# An antibody Fv against a Streptomyces DUF5133 protein

The target is a DUF5133 domain-containing protein from Streptomyces, possibly just one domain of it.

Target sequence: MLVPDPKVVRQLLTRYATLRIAHAEQETPQTARGLTEVSDALCTLMGESRILDAITAADEVLLAASRTARARTGRVPDTGEEHSLSLAV

The site is largely helical, with hydrophobic patches set among charged side chains. The binder is an antibody Fv, made of heavy-chain and light-chain variable domains.

Starting design: VH: QVQLVQSEAEVKKPGSSVKVSCKASGGSSSDYGISWVRQAPGQGLEWMGGISMSSGTTNYAQKFQGRVTITADKSTSTAYMELSSLRSEDTAVYYCARGFPLYGGEPWGGMLYWGQGTLVTVSS VL: DIQMTQSPSSLSASVGDRVTITCRASQSITILLNWYQQKPGKAPKLLIYAASILFSGVPSRFSGSGSGTDFTLTISSLQPEDFATYYCQQGRGLPLTFGQGTKVEIK

Numbering runs sequentially along each chain, without an antibody numbering scheme. All structures and outcomes here are computed predictions, and none has been tested in an experiment.

At the start, the heavy-chain loops sit mainly over the target from Arg20 to Glu27. Light-chain CDR-L2 and its neighboring framework follow the target helix from Thr14 to Glu25, while CDR-L1 and CDR-L3 between them reach target Arg10, Asp59, Leu62 and Leu63. Each round alters the working design, meaning the best so far, and is compared with it.

Round 1. For heavy-chain p.Ser29His + light-chain p.Thr30Lys, predicted binding is weakened relative to the working design. Heavy-chain Ser29 only grazes target Glu27, whereas light-chain Thr30 hydrogen-bonds to target Asp59 and rests against Leu62 and Leu63. The variant cannot be placed reliably. A long lysine may fit poorly where threonine offers both a hydroxyl and a methyl group, but either substitution could be responsible, and both are dropped.

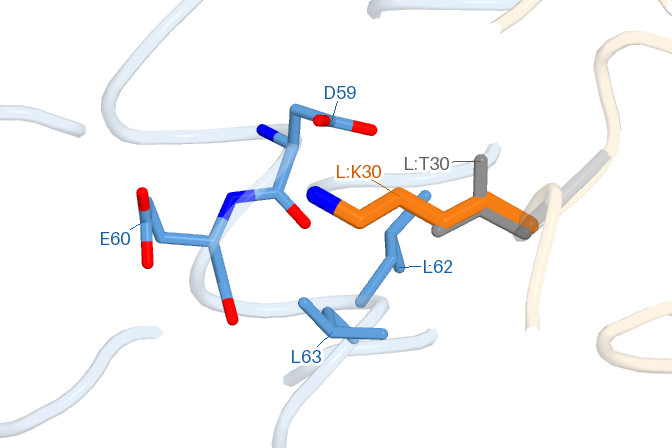
Light-chain p.Thr30Lys laid onto the earlier pose, with the old side chain gray, the new one orange, and target Asp59, Glu60, Leu62 and Leu63 blue. Throughout, dashed lines are the polar contacts of just the one model drawn; some don't hold up in repeat predictions, and the text doesn't count them.

Round 2. Here heavy-chain p.Phe100Val + light-chain p.Arg92Tyr lowers predicted binding. Heavy-chain Phe100 lies against target Ala24, and light-chain Arg92 forms a salt bridge with target Asp59. The new contacts are uncertain. Tyrosine cannot replace the positive charge, and valine has less reach than phenylalanine, so either could contribute. Neither is kept.

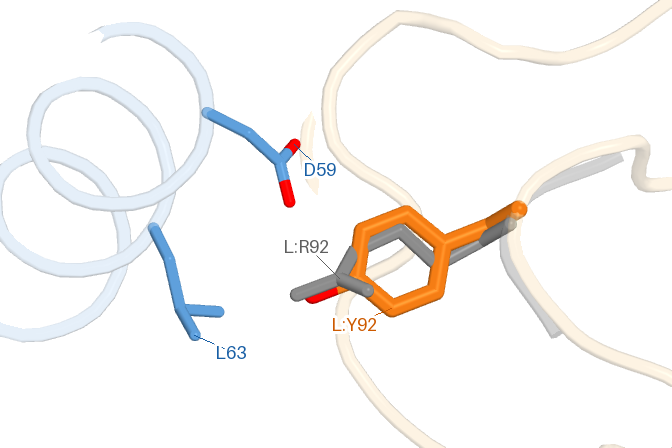
Light-chain p.Arg92Tyr laid onto the earlier pose, with target Asp59 and Leu63.

Round 3. For the light-chain p.Ser56Gly variant, modelled binding persists about unchanged. This CDR-L2 serine just brushes target Glu25; glycine makes no lasting contact, and the pose shifts. The hydroxyl seems to contribute little, and the working design stays as it is.

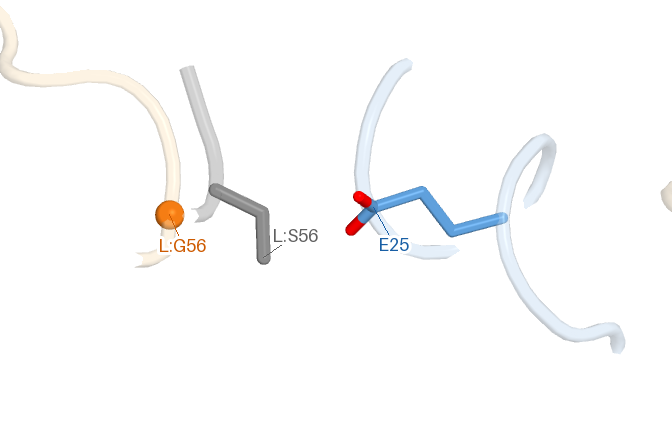
Light-chain p.Ser56Gly with target Glu25.

Round 4. The binder carrying heavy-chain p.Tyr103Asp is predicted to roughly match the working design. The CDR-H3 tyrosine leans on target Leu13 and Asp59, while aspartate finds no steady partner. As the pose shifts, the light-chain Gly66 backbone loses its hydrogen bond to target Arg10. However, heavy-chain Phe100 now meets target Arg20, heavy-chain Glu106 forms a salt bridge with that arginine, and heavy-chain Pro107 touches target Ile55. These gains may offset the losses. Tyrosine stays.

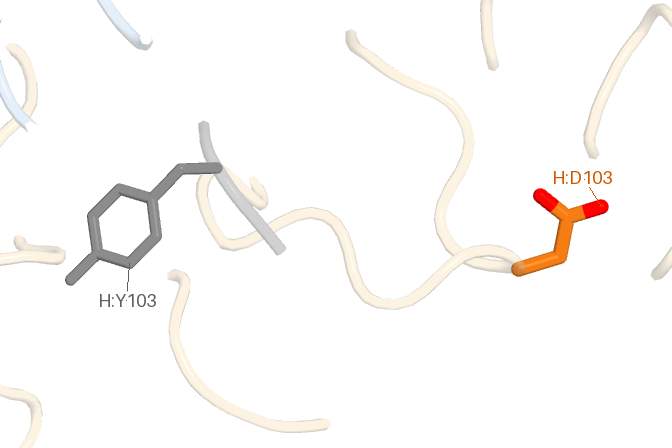
Heavy-chain p.Tyr103Asp, with the old binder laid onto the new pose and no target residue close enough to draw.

Round 5. The heavy-chain p.Phe100Ile variant is expected to bind about as well as the working design. Isoleucine keeps this CDR-H3 position's contact with target Ala24 and adds Arg20 and Ile21. Heavy-chain Ser30 gains a backbone hydrogen bond to target Glu27, while light-chain Gly66 loses its bond to target Arg10. An aromatic ring appears unnecessary here, but the wider packing brings no net benefit, so phenylalanine stays.

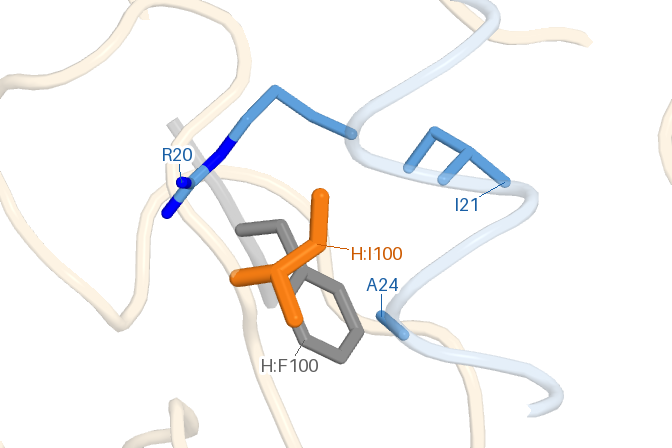
Heavy-chain p.Phe100Ile with target Arg20, Ile21 and Ala24.

Round 6. Here is the call for light-chain p.Ile31Gln: predicted binding is down. This CDR-L1 isoleucine sits against target Arg10, and the glutamine variant has no dependable pose. Arginine has a hydrocarbon stem beneath its charged tip, which may suit a compact hydrophobic neighbor better than a flexible amide. The substitution is dropped.

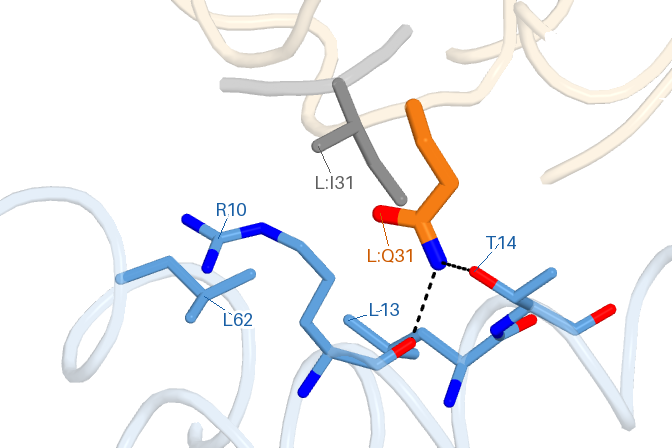
Light-chain p.Ile31Gln with target Arg10, Leu13, Thr14 and Leu62.

Round 7. For light-chain p.Ser56Tyr + p.Arg92Gln, computed binding is weakened. Light-chain Ser56 is at the fringe of target Glu25, light-chain Arg92 pairs with target Asp59, and the variant's contacts are unresolved. As in round 2, losing the salt bridge is a plausible cause, but neither round isolates it, and the bulky tyrosine could also interfere. Both substitutions are discarded.

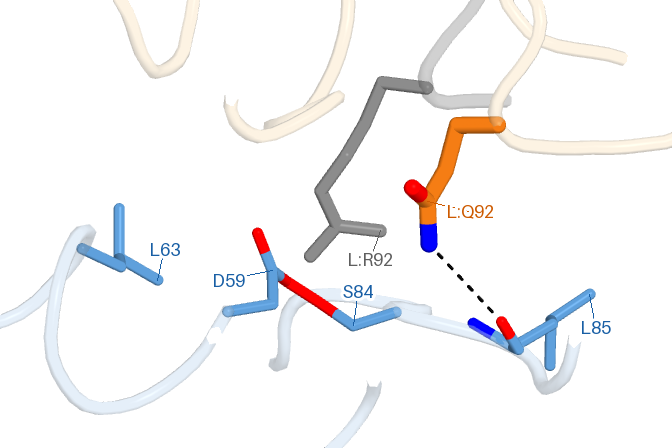
Light-chain p.Arg92Gln with target Asp59, Leu63, Ser84 and Leu85.

Round 8. Here light-chain p.Ile31Thr lowers modelled binding. Threonine is branched like isoleucine but smaller and more polar, and no trustworthy pose emerges. Branching alone therefore seems insufficient for packing against target Arg10. Isoleucine stays.

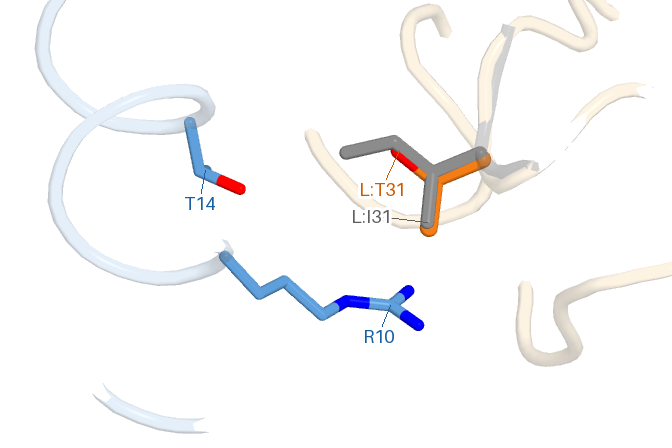
Light-chain p.Ile31Thr laid onto the earlier pose, with target Arg10 and Thr14.

Round 9. For the light-chain p.Ile31Asn variant, binding is predicted to deteriorate. A short amide replaces the hydrocarbon beside target Arg10, and the binder's placement is again uncertain. With glutamine and threonine also faring worse, lost hydrophobic surface is the likeliest shared explanation. Asparagine is not kept.

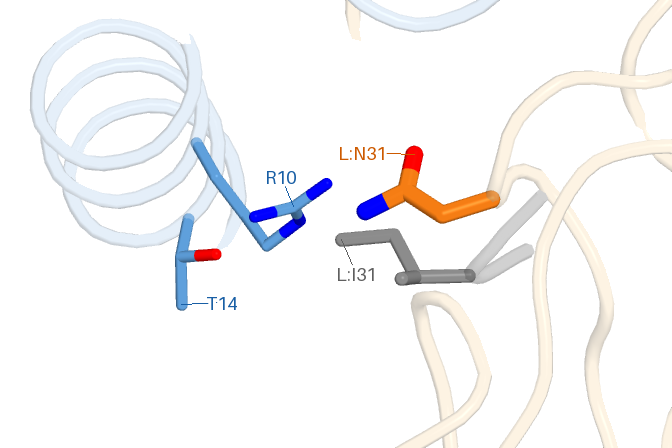
Light-chain p.Ile31Asn with target Arg10 and Thr14.

Round 10. The binder carrying heavy-chain p.Leu102Phe + p.Tyr113Phe roughly matches the working design in predicted binding. In CDR-H3, Leu102 skims target Tyr16 and Ala17, and its replacement makes no stable contact. Heavy-chain position 113 trades a hydrogen bond to target Glu25 for packing against it. The pose shifts, and heavy-chain Phe100 reaches target Arg20. The hydrogen bond seems dispensable or compensated in this combination, which is not carried forward.

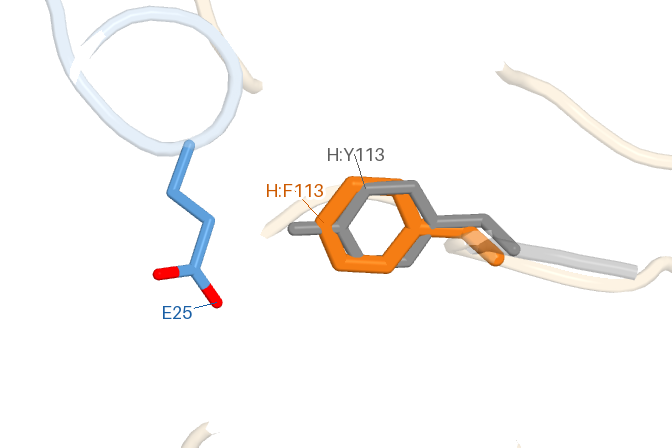
Heavy-chain p.Tyr113Phe with target Glu25.

Round 11. The heavy-chain p.Ser28Glu variant is expected to bind less tightly than the working design. This CDR-H1 serine shares a backbone-to-backbone hydrogen bond with target Ala24 and nestles against Ala24 and Glu27. The variant cannot be positioned with confidence, but repulsion between the new carboxylate and target Glu27 is a reasonable inference. Serine stays.

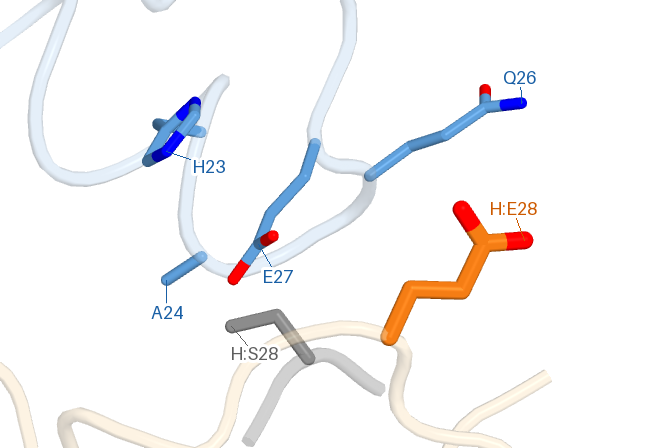
Heavy-chain p.Ser28Glu with target His23, Ala24, Gln26 and Glu27.

Round 12. Here is the call for light-chain p.Phe55Tyr: predicted binding is up. The CDR-L2 phenylalanine contacts target Ile21 and Glu25. Tyrosine gives up Ile21 but stays against Glu25 and hydrogen-bonds to it. The pose shifts, and light-chain Ile31 gains packing with target Leu62. The benefit probably comes in part from giving the carboxylate a hydroxyl partner while preserving the ring. This variant becomes the working design.

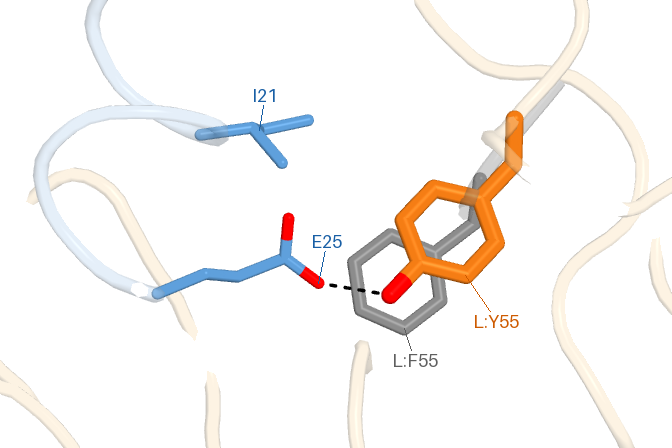
Light-chain p.Phe55Tyr with target Ile21 and Glu25.

Round 13. For heavy-chain p.Gly110Val, computed binding is improved. The CDR-H3 glycine has no steady contact, and valine only just reaches target Ile21. In the shifted pose, heavy-chain Leu112 picks up packing against Ile21, a contact also seen at the start, while light-chain Tyr49 loses its hydrogen bond to target Thr18. Valine restricts the backbone more than glycine does, so it may act mainly by shaping the loop. It is carried forward.

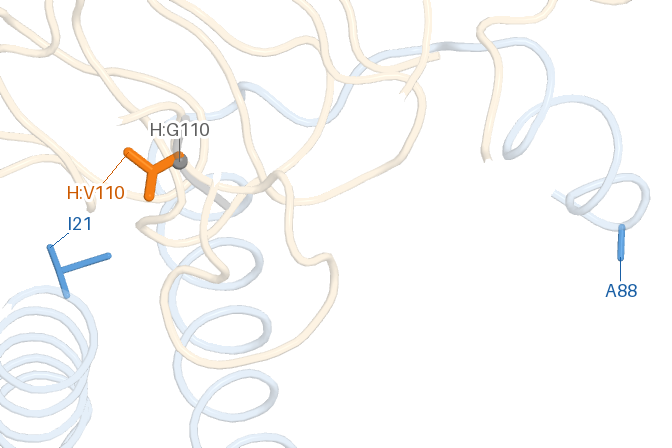
Heavy-chain p.Gly110Val with target Ile21 and Ala88.

Round 14. Here heavy-chain p.Glu106Ala + light-chain p.Ile53Ala raises predicted binding. Heavy-chain position 106, in CDR-H3, has no lasting contact before or after. Light-chain Ile53, in CDR-L2, presses against target Thr14 and Thr18, whereas alanine hardly reaches them, and light-chain Tyr49 recovers its hydrogen bond to Thr18. The smaller side chain may let that tyrosine settle, or removing a negative charge may help near an acidic surface. The effects cannot be separated, and both substitutions join the working design.

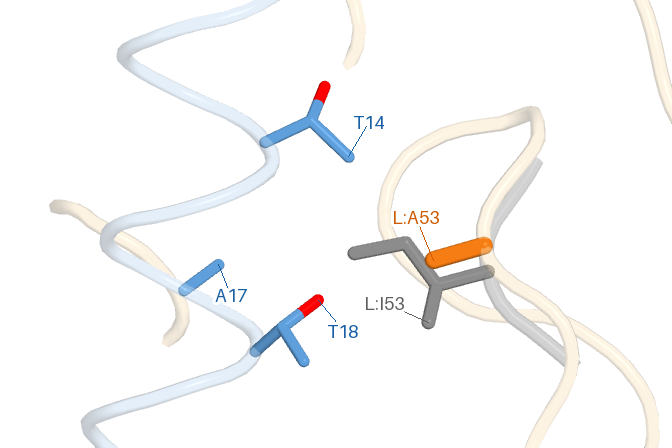
Light-chain p.Ile53Ala with target Thr14, Ala17 and Thr18.

Round 15. For the light-chain p.Ile31Asp + p.Leu32Glu variant, modelled binding deteriorates sharply. Light-chain Ile31 now lies against target Arg10 and Leu62, and its neighbor Leu32 lightly touches target Leu85. The variant yields no reliable pose. Aspartate might seem a natural partner for Arg10, but these substitutions remove hydrophobic surface and put negative charge near target Asp59, which probably outweighs any attraction. Neither can be blamed alone, and both are dropped.

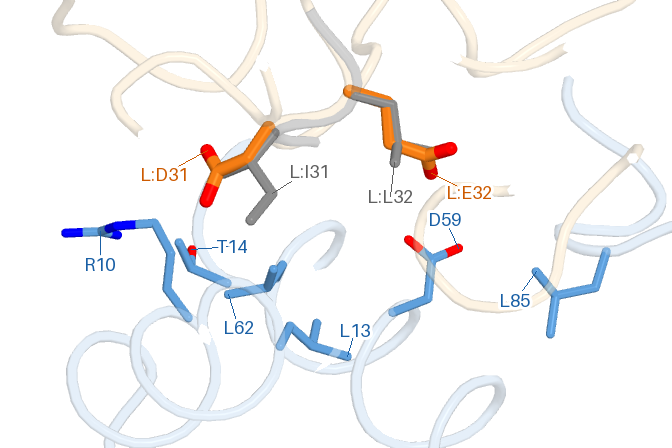
Light-chain p.Ile31Asp + p.Leu32Glu with target Arg10, Leu13, Thr14, Asp59, Leu62 and Leu85.

Round 16. The binder carrying heavy-chain p.Ser28Arg is predicted to be about level with the working design. Serine hydrogen-bonds to the backbone of target Ala24, while arginine makes only glancing contact with target Ala24 and Glu27. Tolerance of such a long side chain suggests that charge mattered more than size in round 11, although the working design has changed since then. Arginine is not adopted.

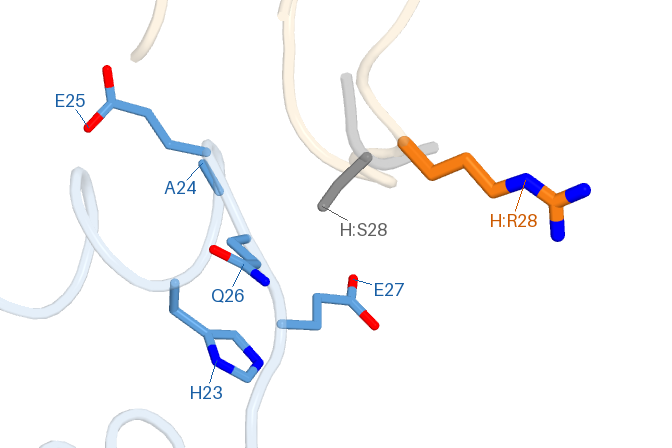
Heavy-chain p.Ser28Arg with target His23 through Glu27.

Round 17. The light-chain p.Ile31Tyr variant is expected to bind far less tightly than the working design. Tyrosine keeps the contacts with target Arg10 and Leu62 and adds Leu13. Meanwhile, heavy-chain Tyr103 loses its packing with target Leu13 and Asp59 and its hydrogen bond to Asp59, bonding to target Arg20 instead. Heavy-chain Ser28 gains a backbone-to-backbone bond with target Ala24, and heavy-chain Phe100 meets target Ile21. The new ring may crowd heavy-chain Tyr103 out of place, though round 4 tolerated losing that side chain, so the contacts do not fully explain so large a drop. Isoleucine stays.

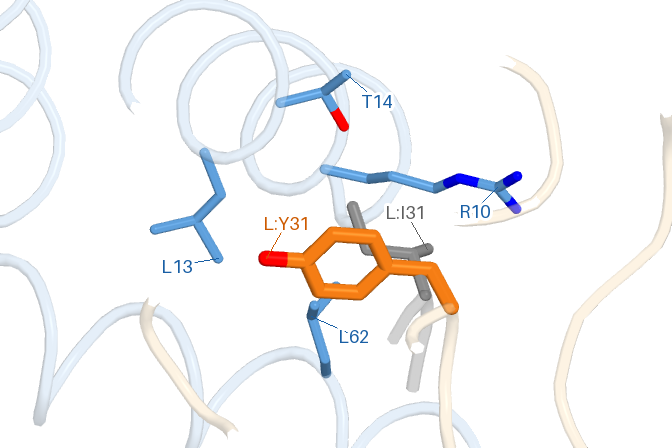
Light-chain p.Ile31Tyr with target Arg10, Leu13, Thr14 and Leu62.

Round 18. Here is the call for heavy-chain p.Ser28Lys: predicted binding is essentially flat. Lysine gives up serine's hydrogen bond to target Ala24 and finds no steady replacement. Elsewhere, light-chain Arg24 packs against target Arg75 and light-chain Thr69 hydrogen-bonds to it, while light-chain Tyr55 loses its packing with target Glu25. Positive charge again seems tolerated without benefit, and serine stays.

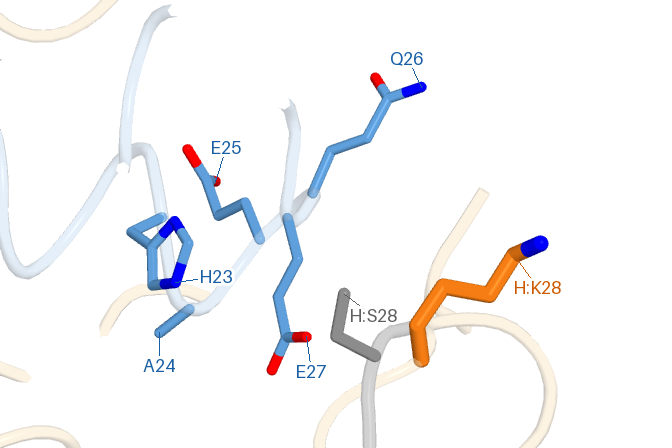
Heavy-chain p.Ser28Lys with target His23 through Glu27.

The best design overall is the one from round 14, carrying heavy-chain p.Glu106Ala + p.Gly110Val and light-chain p.Ile53Ala + p.Phe55Tyr. It is predicted to bind far better than the starting design, and its interface is modelled with confidence.

Final design: VH: QVQLVQSEAEVKKPGSSVKVSCKASGGSSSDYGISWVRQAPGQGLEWMGGISMSSGTTNYAQKFQGRVTITADKSTSTAYMELSSLRSEDTAVYYCARGFPLYGGAPWGVMLYWGQGTLVTVSS VL: DIQMTQSPSSLSASVGDRVTITCRASQSITILLNWYQQKPGKAPKLLIYAASALYSGVPSRFSGSGSGTDFTLTISSLQPEDFATYYCQQGRGLPLTFGQGTKVEIK

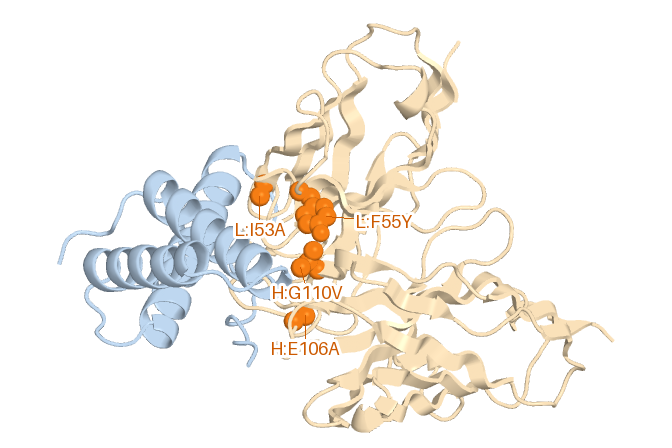
The whole final complex, with the target pale blue, the binder pale orange, and side chains that differ from the start as orange spheres.

Against this target, the predictions most clearly favor a medium-sized aliphatic side chain at light-chain position 31, beside target Arg10 and Leu62. Isoleucine does better than every alternative tried. Nearby, target Asp59 takes hydrogen bonds from light-chain Thr30 and heavy-chain Tyr103 and a salt bridge from light-chain Arg92. Keeping the threonine and arginine looks prudent, though that evidence comes from paired substitutions.

Along the helix ending at target Glu25, the predictions favor hydrophobic packing combined with hydroxyl donors. Light-chain Tyr49 and heavy-chain Leu112 cover target Ile21, and heavy-chain position 100 meets target Ala24 with either phenylalanine or isoleucine. Light-chain Tyr49 also bonds to target Thr18, while light-chain Tyr55 and heavy-chain Tyr113 bond to Glu25, with the better evidence for the hydroxyl of Tyr55. Valine at heavy-chain 110 is favored despite little direct contact, as is the pair of alanines at heavy-chain 106 and light-chain 53.

The predictions argue against polar or bulky aromatic residues at light-chain 31, an acidic pair at light-chain 31 and 32, and glutamate at heavy-chain 28. They also favor judging each substitution across the whole interface, since a side chain can gain contacts while its neighbors lose theirs.